Ranking antibody variants against a DUF1905 domain-containing protein

Our starting design is an antibody Fv that sits across a loop and the neighbouring strands of its target, a DUF1905 domain-containing protein. All structures and binding effects here are model predictions, so experiments might show something different.

Target sequence: MEETYRFTSELYRWSERASDTWYFVDVPAEESDEIRDRPRMPRGFGSIRVEATIGGTTWRTSIFPGRERYALPVKRAVREAEGVEPGEPVEVVIRTLD

Starting design: VH: EVQLVESGGGLVQPGGSLRLSCAASGFTFSDFSMNWVRQAPGKGLEWVGQIKNKPEDYTTHYAESVKGRFTISRDDSKNSLYLQMNSLKTEDTAVYYCARITYDQDDPRSYWGQGTTVTVSS VL: DIVMTQTPLSLSVTPGQPASISCKSSQSLVNSFGITALNWVLQKPGQSPQRLIYEASTRDSGVPDRFSGSGSGTDFTLKISRVEAEDVGVYYCMQDYKGFTFGQGTKLEIK

Predicted complex (target, then binder):
């Protein structure tokens, strides 16, 4: 079953590992708990497929489990299309696809 | 077609210096961190170091075995990666590969050059 | 530094038979977002290395589906369901969580 979540979170840069820099927004704790508690088919390392929307741009990706919150990666094409930068609050809609 | 082409390898005496170059084409070089990996004769792969892209302030990281002796730099306007090797030792003898071994969320592909051979010998 | 240990170091396989290579890391490769920084790299004879699998189980484009990666945390496996002659070479696991560290390599041969 699909669920839709709307929230505002800060875009941030992440470079904790040796890989290239990633840009994320966190799914707030309450929404993350709701997503985590839904029954769904097991998938690898706990990522959940979503359709994400920021402004006028919609794309498909996965959210990744963090310690308390899922993290939504925001790819360069979306950041450029919507003019969003690290440090900015960003209004996000996600729809789970699993 | 993506290409990474290393050059500048050769024979050098212990204590000497050598500068390797890597010419990149077929992708937006400035978007990616770049790596040097080496392989001593008959041995496995060993990471040498990495240079990040501009948003990461071109920060460099090195394997302990080369720290203080090797310096990685890049010139994004020339799509080029460099390895300055100083105070060379016989154990630095290897084939040196230029590599895009990390991934970008938008482009996860990985590429390696053909390698250039460095021989450190009396 | 994270130490990567491969077993076996050498493998002789009859064409069409399965092969399995184990890799163990000295510490967890799972980051705070649940992404596993484990890669499998193949170096065919006389060629440069090429990555087969990243994030423990995701195949690179063009890699046949007879290759599969699995595992989590510190224990990882590369499986080839049906070995073909073109699969000959040295297989390395490689972590890209903290720095980059390669395993010793596993040489795959056809017998």
């Amino acid at each position: 079953m699909e669920e839709t979540y709307r929230f505002t979170s800060e875009l941030y840069r992440w470079s904790e590992r040796a890989s290239d820099t990633w840009y994320f927004v966190d799914v707030p704790a309450e929404e993350s708990d709701e997503i985590r508690d839904r029954p769904r088919m097991p998938r690898g390392f706990g990522s959940i497929r979503v359709e994400a929307t920021i402004g006028g741009t919609t794309w498909r990706t996965s959210i990744f489990p963090g310690r308390e919150r899922y993290a939504l990666p925001v790819k360069r094409a979306v950041r450029e299309a919507e003019g969003v930068e690290p440090g900015e609050p960003v209004e996000v809609v996600i729809r789970t696809l699993d | 077609e993506v290409q990474l082409v290393e050059s500048g390898g050769g024979l050098v005496q212990p204590g000497g210096s050598l500068r390797l170059s890597c010419a990149a084409s077929g992708f937006t070089f400035s978007d990616f961190s770049m790596n040097w990996v080496r392989q001593a004769p008959g041995k496995g792969l060993e990471w040498v170091g990495q240079i990040k892209n501009k948003p990461e302030d071109y920060t460099t990281h090195y394997a302990e075995s080369v720290k203080g002796r090797f310096t990685i730099s890049r010139d994004d306007s020339k799509n080029s990666l460099y390895l300055q090797m100083n105070s060379l030792k016989t154990e630095d003898t290897a084939v040196y590969y230029c590599a895009r071994i990390t991934y970008d969320q938008d482009d996860p592909r990985s590429y390696w050059g053909q390698g250039t051979t460095v021989t450190v010998s009396s | 530094d994270i130490v990567m240990t491969q077993t076996p170091l050498s493998l002789s396989v009859t064409p069409g038979q399965p092969a399995s290579i184990s890799c163990k890391s000295s510490q967890s490769l799972v980051n705070s977002f649940g992404i596993t920084a484990l890669n499998w790299v193949l170096q065919k004879p006389g060629q440069s290395p090429q990555r087969l699998i990243y994030e423990a189980s995701t195949r690179d484009s063009g890699v046949p589906d007879r290759f599969s990666g699995s595992g989590s945390g510190t224990d990882f496996t590369l499986k080839i369901s049906r070995v073909e002659a073109e699969d000959v070479g040295v297989y390395y696991c490689m972590q890209d969580y903290k720095g980059f560290t390669f395993g010793q390599g596993t040489k795959l041969e056809i017998k």

Numbering runs sequentially along each chain. Both antibody chains hydrogen-bond to the target loop spanning Ser15 to Thr21. Light-chain CDR-L1 covers an aromatic patch of target Trp14, Trp22, Phe24 and Phe64, while heavy-chain CDR-H3 reaches across target Trp22 to Pro73, Lys75 and Arg76. We compare each mutant with the parent sequence, meaning the best design so far.

1. If we change heavy-chain glutamine 50 to phenylalanine, do we lose affinity? No, predicted affinity is kept. This CDR-H2 glutamine hydrogen-bonds to the backbone of target Ala18, whereas the ring simply rests against that residue. Heavy-chain Lys52 also loses its bond there, while heavy-chain Gln105 gains one to the target Tyr23 backbone. The trade appears even, and the parent sequence stays.

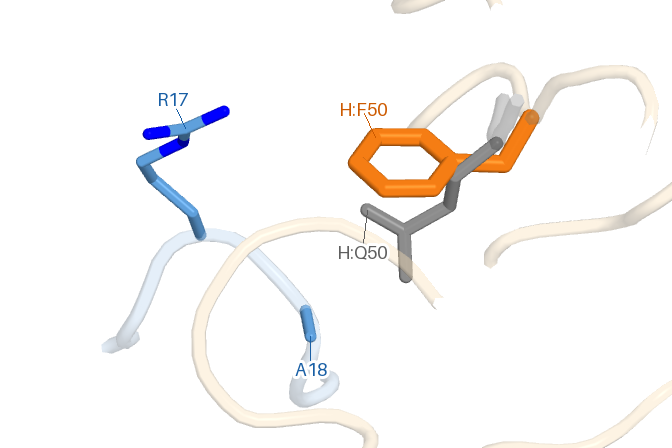
Heavy-chain glutamine 50 (gray) to phenylalanine (orange), with target Arg17 and Ala18 (blue). Each close-up shows one of several predicted models, with close polar atoms joined by dashes; only those that persist from model to model count as bonds in the text.

2. Can you tell me whether heavy-chain threonine 102 to glutamine, with light-chain aspartate 96 to tyrosine, weakens or strengthens the grip? Neither, the modelled grip is essentially unchanged. The old residues hydrogen-bond to target Asp20 and Ser19, respectively. The glutamine instead lies along target Ala18 to Asp20, perhaps compensating for those bonds, and the tyrosine only grazes Ala18. We keep neither mutation.

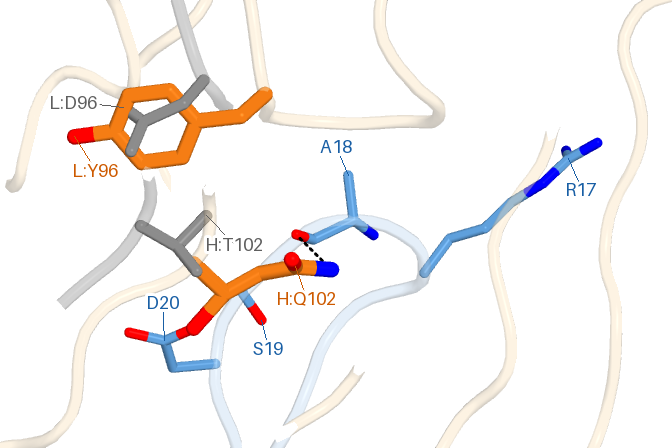
Heavy-chain threonine 102 to glutamine and light-chain aspartate 96 to tyrosine, with target Arg17 through Asp20.

3. Can a mutant with heavy-chain glutamate 56 to lysine and aspartate 106 to arginine out-bind the parent sequence? No, it is predicted to fall short. The glutamate hydrogen-bonds to target Thr21, and the aspartate sits against target Lys75 and Arg76. The mutant cannot be placed reliably. Repulsion beside those basic residues is plausible, but we cannot separate the two mutations.

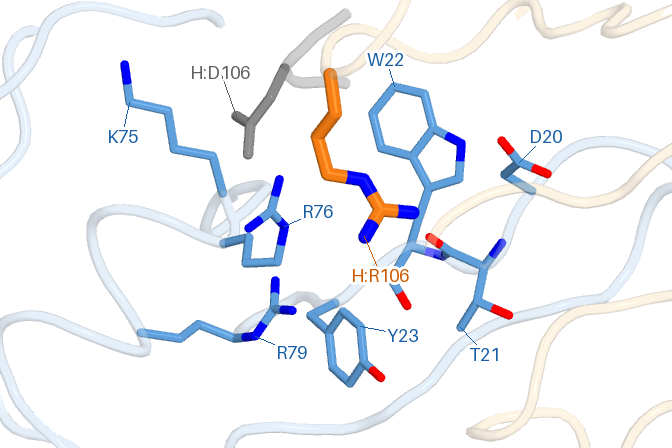
Heavy-chain aspartate 106 to arginine, overlaid on the parent pose near target Lys75 and Arg76.

4. Does changing heavy-chain glutamine 105 to isoleucine cost affinity? No, computed affinity holds. Both side chains meet target Trp22 and Pro73, and isoleucine exchanges contact with Lys75 for Phe64. This CDR-H3 position seems to accept a hydrocarbon, but a tie leaves the parent sequence in place.

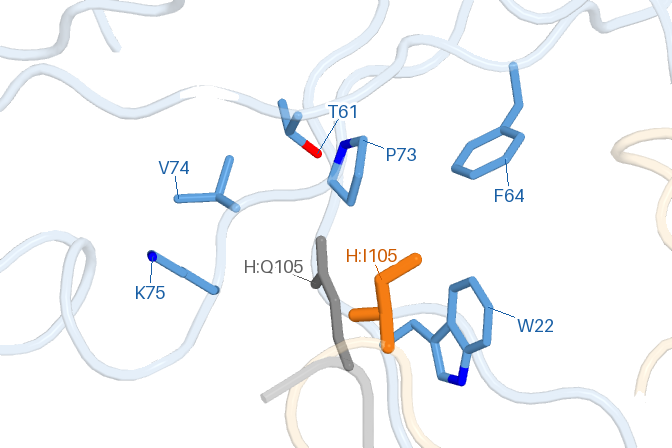
Heavy-chain glutamine 105 to isoleucine, with target Trp22, Phe64, Pro73 and Lys75.

5. Would you say light-chain serine 57 to aspartate loosens or tightens the hold? Neither, the predicted hold is about the same. This CDR-L2 position has no lasting contact with the target before or after, which probably explains why the added charge matters so little. Serine stays.

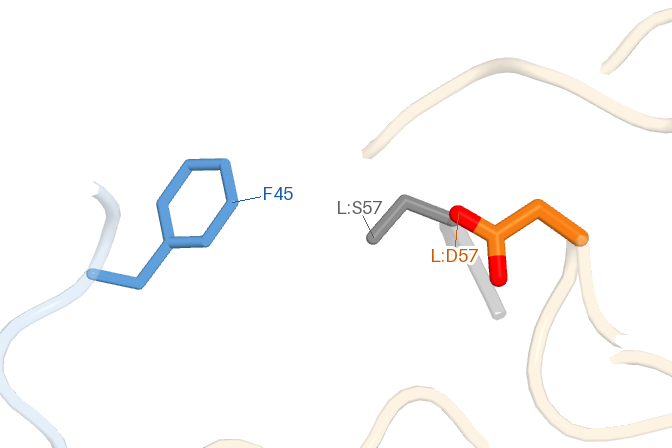
Light-chain serine 57 to aspartate, with target Phe45.

6. Can the heavy-chain serine 33 to tyrosine mutant beat the parent sequence? No, its modelled binding is weaker. The small CDR-H1 serine hydrogen-bonds to target Asp20. We have no trustworthy structure for the mutant, but a hydroxyl carried on a bulky ring may overshoot that partner and crowd the loop.

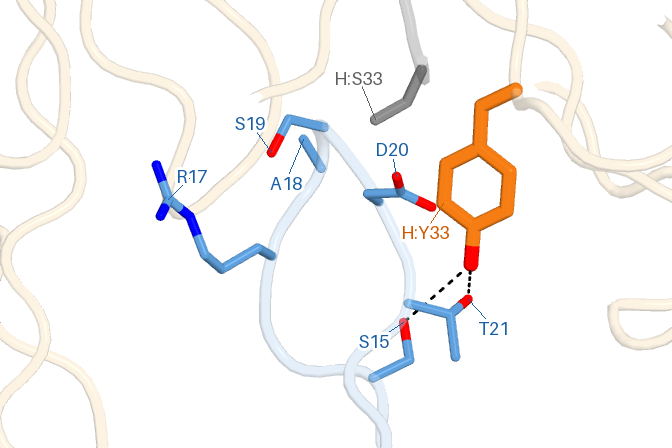
Heavy-chain serine 33 to tyrosine, with target Ser19, Asp20 and Thr21.

7. If we take light-chain serine 32 to tryptophan, does affinity drop? No, it is predicted to stay level. Serine hydrogen-bonds to target Glu16, while tryptophan merely brushes target Pro65, Gly66 and Arg67. Heavy-chain Lys52 shifts its bonding from the target backbone at Ala18 to Glu16 and Arg17. The large ring apparently finds little to bury against, and we leave it behind.

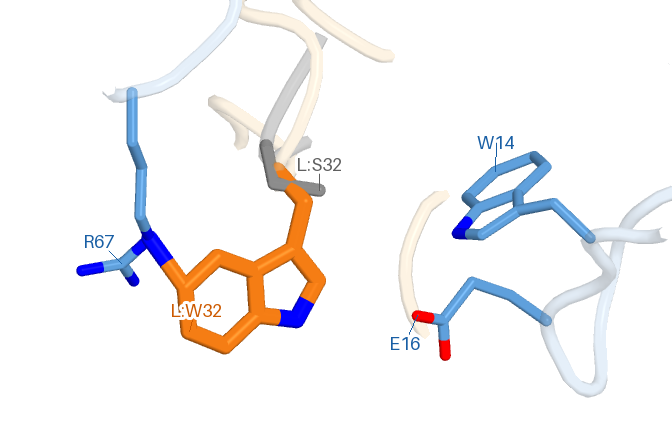
Light-chain serine 32 to tryptophan, with target Trp14, Glu16 and Arg67.

8. Does heavy-chain aspartate 104 to lysine, together with light-chain tyrosine 97 to methionine, weaken or strengthen the grip? It weakens the predicted grip. The aspartate lies near the like charge of target Asp20, so you might expect a reversal to help. The tyrosine leans on target Arg17 and shares a backbone hydrogen bond with Ala18. With the mutant's placement uncertain, either mutation could be responsible.

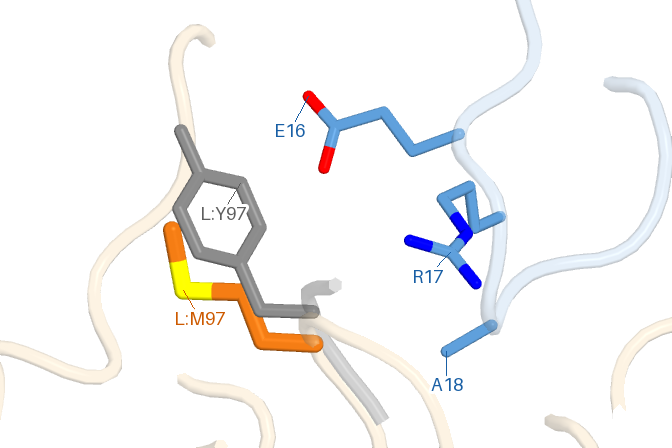
Light-chain tyrosine 97 to methionine, with target Glu16, Arg17 and Ala18.

9. Can heavy-chain threonine 102 to glutamate give a tighter binder than the parent sequence? No, computed binding falls short. Threonine hydrogen-bonds to target Asp20, and the glutamate's contacts are unresolved. Since the similarly sized glutamine is tolerated in mutant 2, albeit with another mutation, charge repulsion from Asp20 is a likelier cause than bulk.

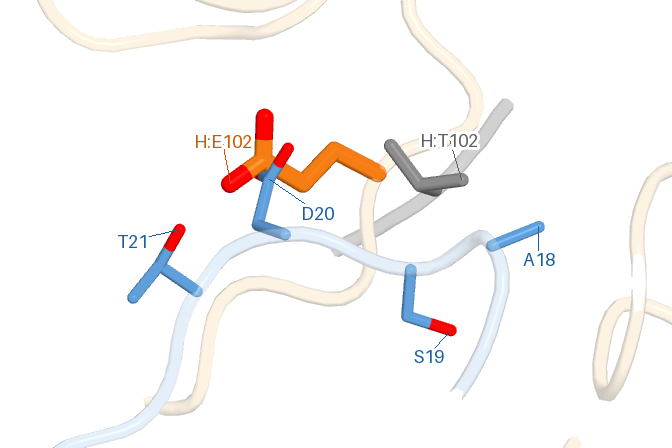
Heavy-chain threonine 102 to glutamate, overlaid on the parent pose near target Ala18 through Thr21.

10. Do we give up affinity by changing light-chain alanine 56 to valine? No, expected affinity is much the same. Neither residue steadily engages the target from this part of CDR-L2. Elsewhere, heavy-chain Tyr103 lets go of target Arg17 and heavy-chain Lys52 bonds to that arginine's backbone. We retain alanine.

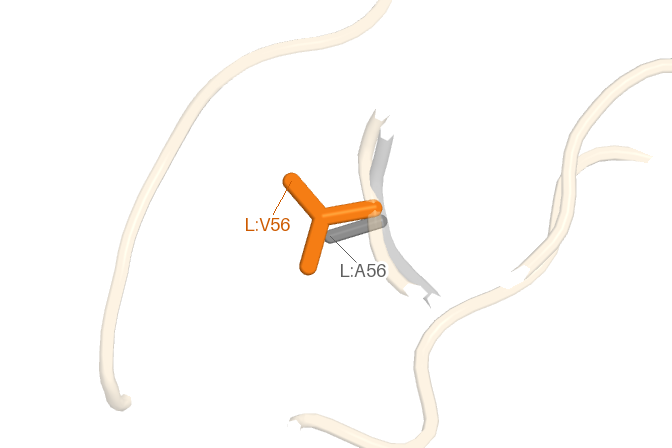
Light-chain alanine 56 to valine, with the parent overlaid on the mutant pose and no target residue near enough to draw.

11. Is the hold weaker or stronger with heavy-chain aspartate 106 to serine and light-chain aspartate 96 to glycine? Weaker, by prediction. The heavy-chain aspartate bonds to the backbone of target Arg76, and the light-chain one to target Ser19. Shorter residues may forfeit these bonds, though no dependable complex emerges and neither mutation is tested alone.

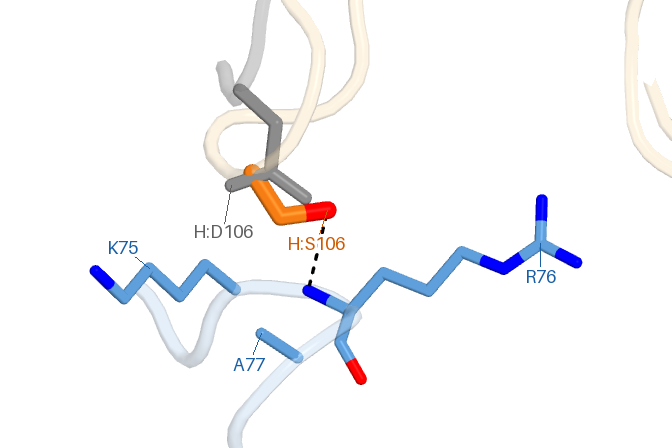
Heavy-chain aspartate 106 to serine, with target Lys75, Arg76 and Ala77.

12. Can the light-chain glycine 34 to methionine mutant out-bind the parent sequence? No, the prediction is a tie. Glycine just skims target Phe45, while methionine reaches out from CDR-L1 to rest on target Pro65. That contact may be too peripheral to matter, and glycine remains.

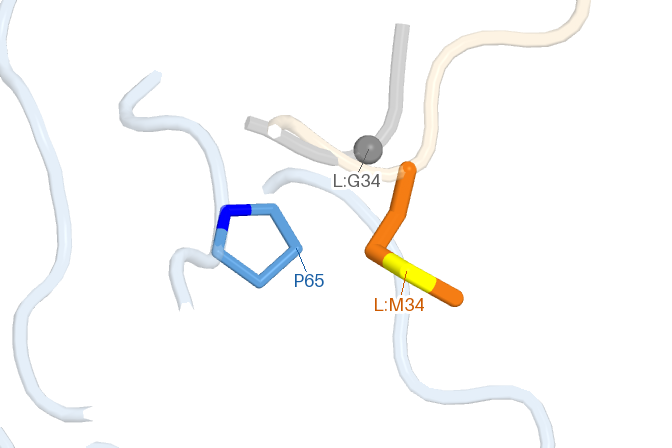
Light-chain glycine 34 to methionine, with target Pro65.

13. If we change heavy-chain tyrosine 103 to threonine, do we lose affinity? No, we gain a great deal of predicted affinity. Tyrosine lies against target Arg17 and Trp22 and hydrogen-bonds to the arginine, whereas threonine uses its backbone to bond to Trp22. Light-chain Phe33 also picks up target Gly66, and heavy-chain Thr102 leaves target Ser19. The smaller residue may let CDR-H3 settle better, although these contacts hardly explain so large a gain. This mutant becomes the parent sequence.

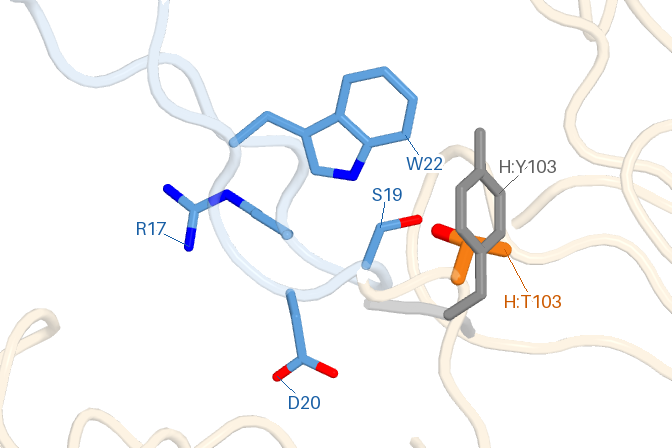
Heavy-chain tyrosine 103 to threonine, with target Arg17, Ser19, Asp20 and Trp22.

14. Can you tell me whether heavy-chain aspartate 104 to leucine weakens or strengthens the grip? It greatly weakens the modelled grip. In our current parent sequence, this aspartate forms a salt bridge with target Arg76. The mutant has no well-defined placement, but leucine cannot pair with a charge, so losing the bridge is a reasonable explanation.

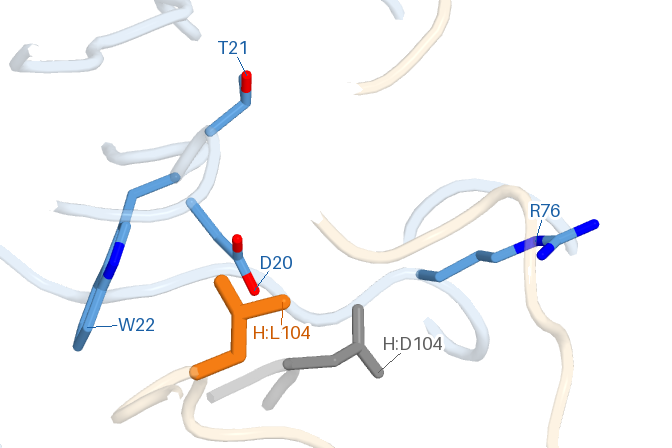
Heavy-chain aspartate 104 to leucine, with target Asp20, Thr21, Trp22 and Arg76.

15. Can the heavy-chain glutamine 105 to leucine mutant beat the parent sequence? Yes, it is predicted to bind better, and we carry it forward. Leucine keeps glutamine's contacts with target Trp22 and Lys75 and adds Pro73, although light-chain Asp96 loses its bond to target Ser19. A hydrocarbon plausibly suits these rings and the lysine's nonpolar stem. Yet isoleucine only ties in mutant 4, so shape, or the changed neighbour at heavy-chain 103, probably matters too.

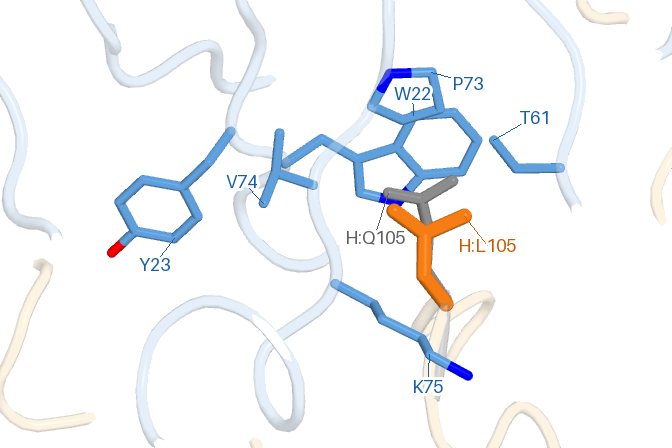
Heavy-chain glutamine 105 to leucine, with target Trp22, Pro73 and Lys75.

16. If we combine heavy-chain aspartate 104 to glutamate with light-chain glycine 34 to aspartate, do we lose affinity? Yes, computed affinity falls. Glutamate preserves the bridge to target Arg76 but presses against the like-charged target Asp20, while the light-chain position swaps a faint touch on target Phe45 for one on Pro65. Heavy-chain Leu105 loses target Lys75, and light-chain Phe33 loses target Phe64. Crowded acids may contribute, but we cannot blame either mutation alone.

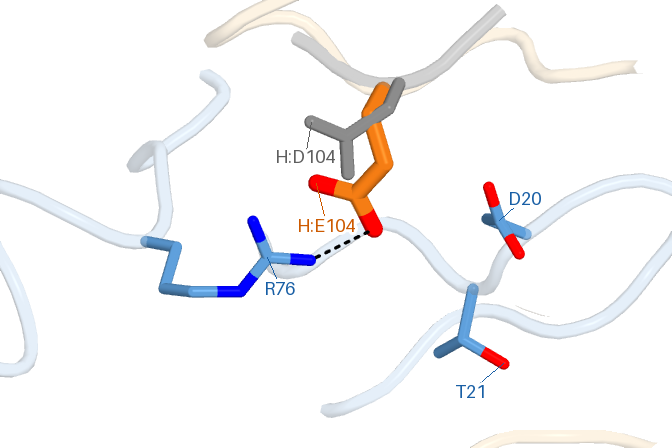
Heavy-chain aspartate 104 to glutamate, with target Asp20, Thr21 and Arg76.

17. Do light-chain asparagine 31 to leucine and phenylalanine 33 to isoleucine loosen or tighten the hold? They tighten the predicted hold, and both join the parent sequence. Leucine keeps asparagine's contact with target Trp14 and trades a hydrogen bond to Glu16 for contact with Arg17. Isoleucine stays on target Trp14 and Phe24, leaves Phe64, Gly66 and Ala71, and gains Trp22. Light-chain Ser32 now bonds to target Trp14, and the heavy-chain Thr103 backbone replaces heavy-chain Ser33 in bonding to target Asp20. The aliphatic pair may fit the aromatic patch better, but we can credit them only together.

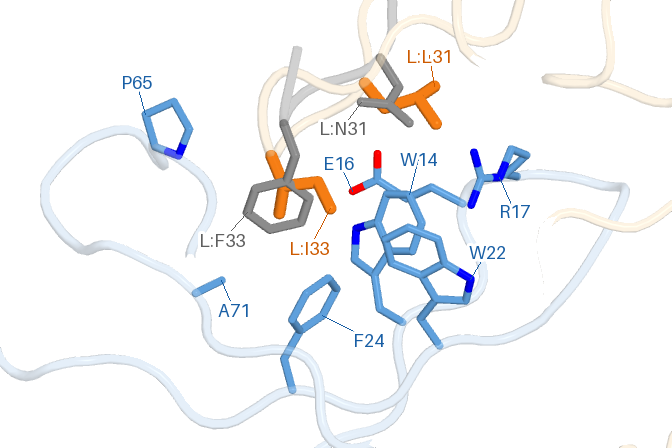
Light-chain asparagine 31 to leucine and phenylalanine 33 to isoleucine, with target Trp14, Arg17, Trp22 and Phe24.

18. Can the light-chain tyrosine 97 to arginine mutant out-bind the parent sequence? No, it ties in the model. This CDR-L3 tyrosine now rests on target Glu16 and shares a backbone hydrogen bond with Ala18, whereas arginine only grazes Glu16 through Ala18. New contacts elsewhere, including light-chain Ile33 against target Phe64, may compensate. Tyrosine stays.

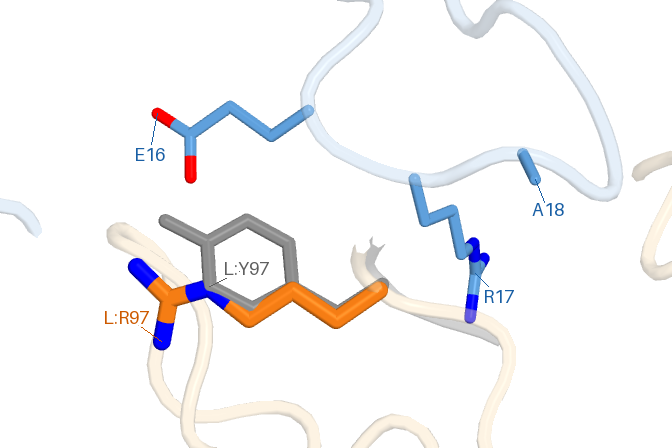
Light-chain tyrosine 97 to arginine, with target Glu16, Arg17 and Ala18.

The best of the series is mutant 17, which ranks far above the start in predicted binding and has a confidently modelled interface. It carries heavy-chain Thr103 and Leu105 with light-chain Leu31 and Ile33.

Final design: VH: EVQLVESGGGLVQPGGSLRLSCAASGFTFSDFSMNWVRQAPGKGLEWVGQIKNKPEDYTTHYAESVKGRFTISRDDSKNSLYLQMNSLKTEDTAVYYCARITTDLDDPRSYWGQGTTVTVSS VL: DIVMTQTPLSLSVTPGQPASISCKSSQSLVLSIGITALNWVLQKPGQSPQRLIYEASTRDSGVPDRFSGSGSGTDFTLKISRVEAEDVGVYYCMQDYKGFTFGQGTKLEIK

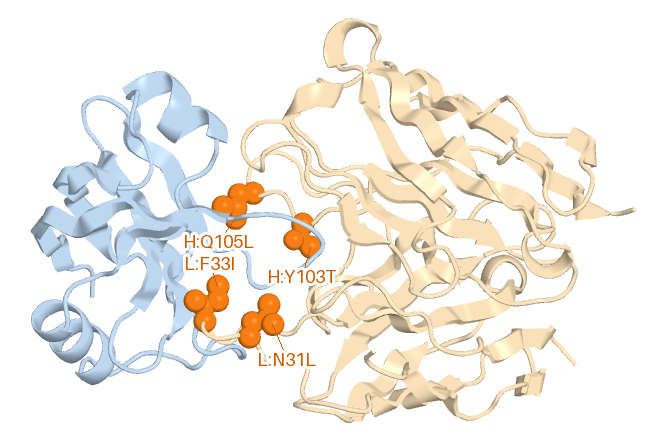
The final complex, with the target pale blue, the binder pale orange and side chains that differ from the start as orange spheres.

So what does this target want from a binder? The predictions favor threonine over tyrosine at heavy-chain 103 most clearly, with leucine at heavy-chain 105 against target Trp22, Pro73 and Lys75. Over the aromatic patch, they favor light-chain Leu31 and Ile33 as a pair. Around target Arg76, the best design places short acids, heavy-chain Asp31, Asp104 and Asp106. It holds the target loop through polar residues, including heavy-chain Glu56 and Thr102 and light-chain Asp96.

The predictions argue against tyrosine at heavy-chain 33, an acid at heavy-chain 102 and, above all, leucine at heavy-chain 104. Every mutant that replaces heavy-chain Asp104 or Asp106 ranks lower, although most carry a second mutation. Extra bulk at light-chain 32 or 34, and mutations at light-chain 56 or 57 that never steadily reach the target, bring no predicted gain.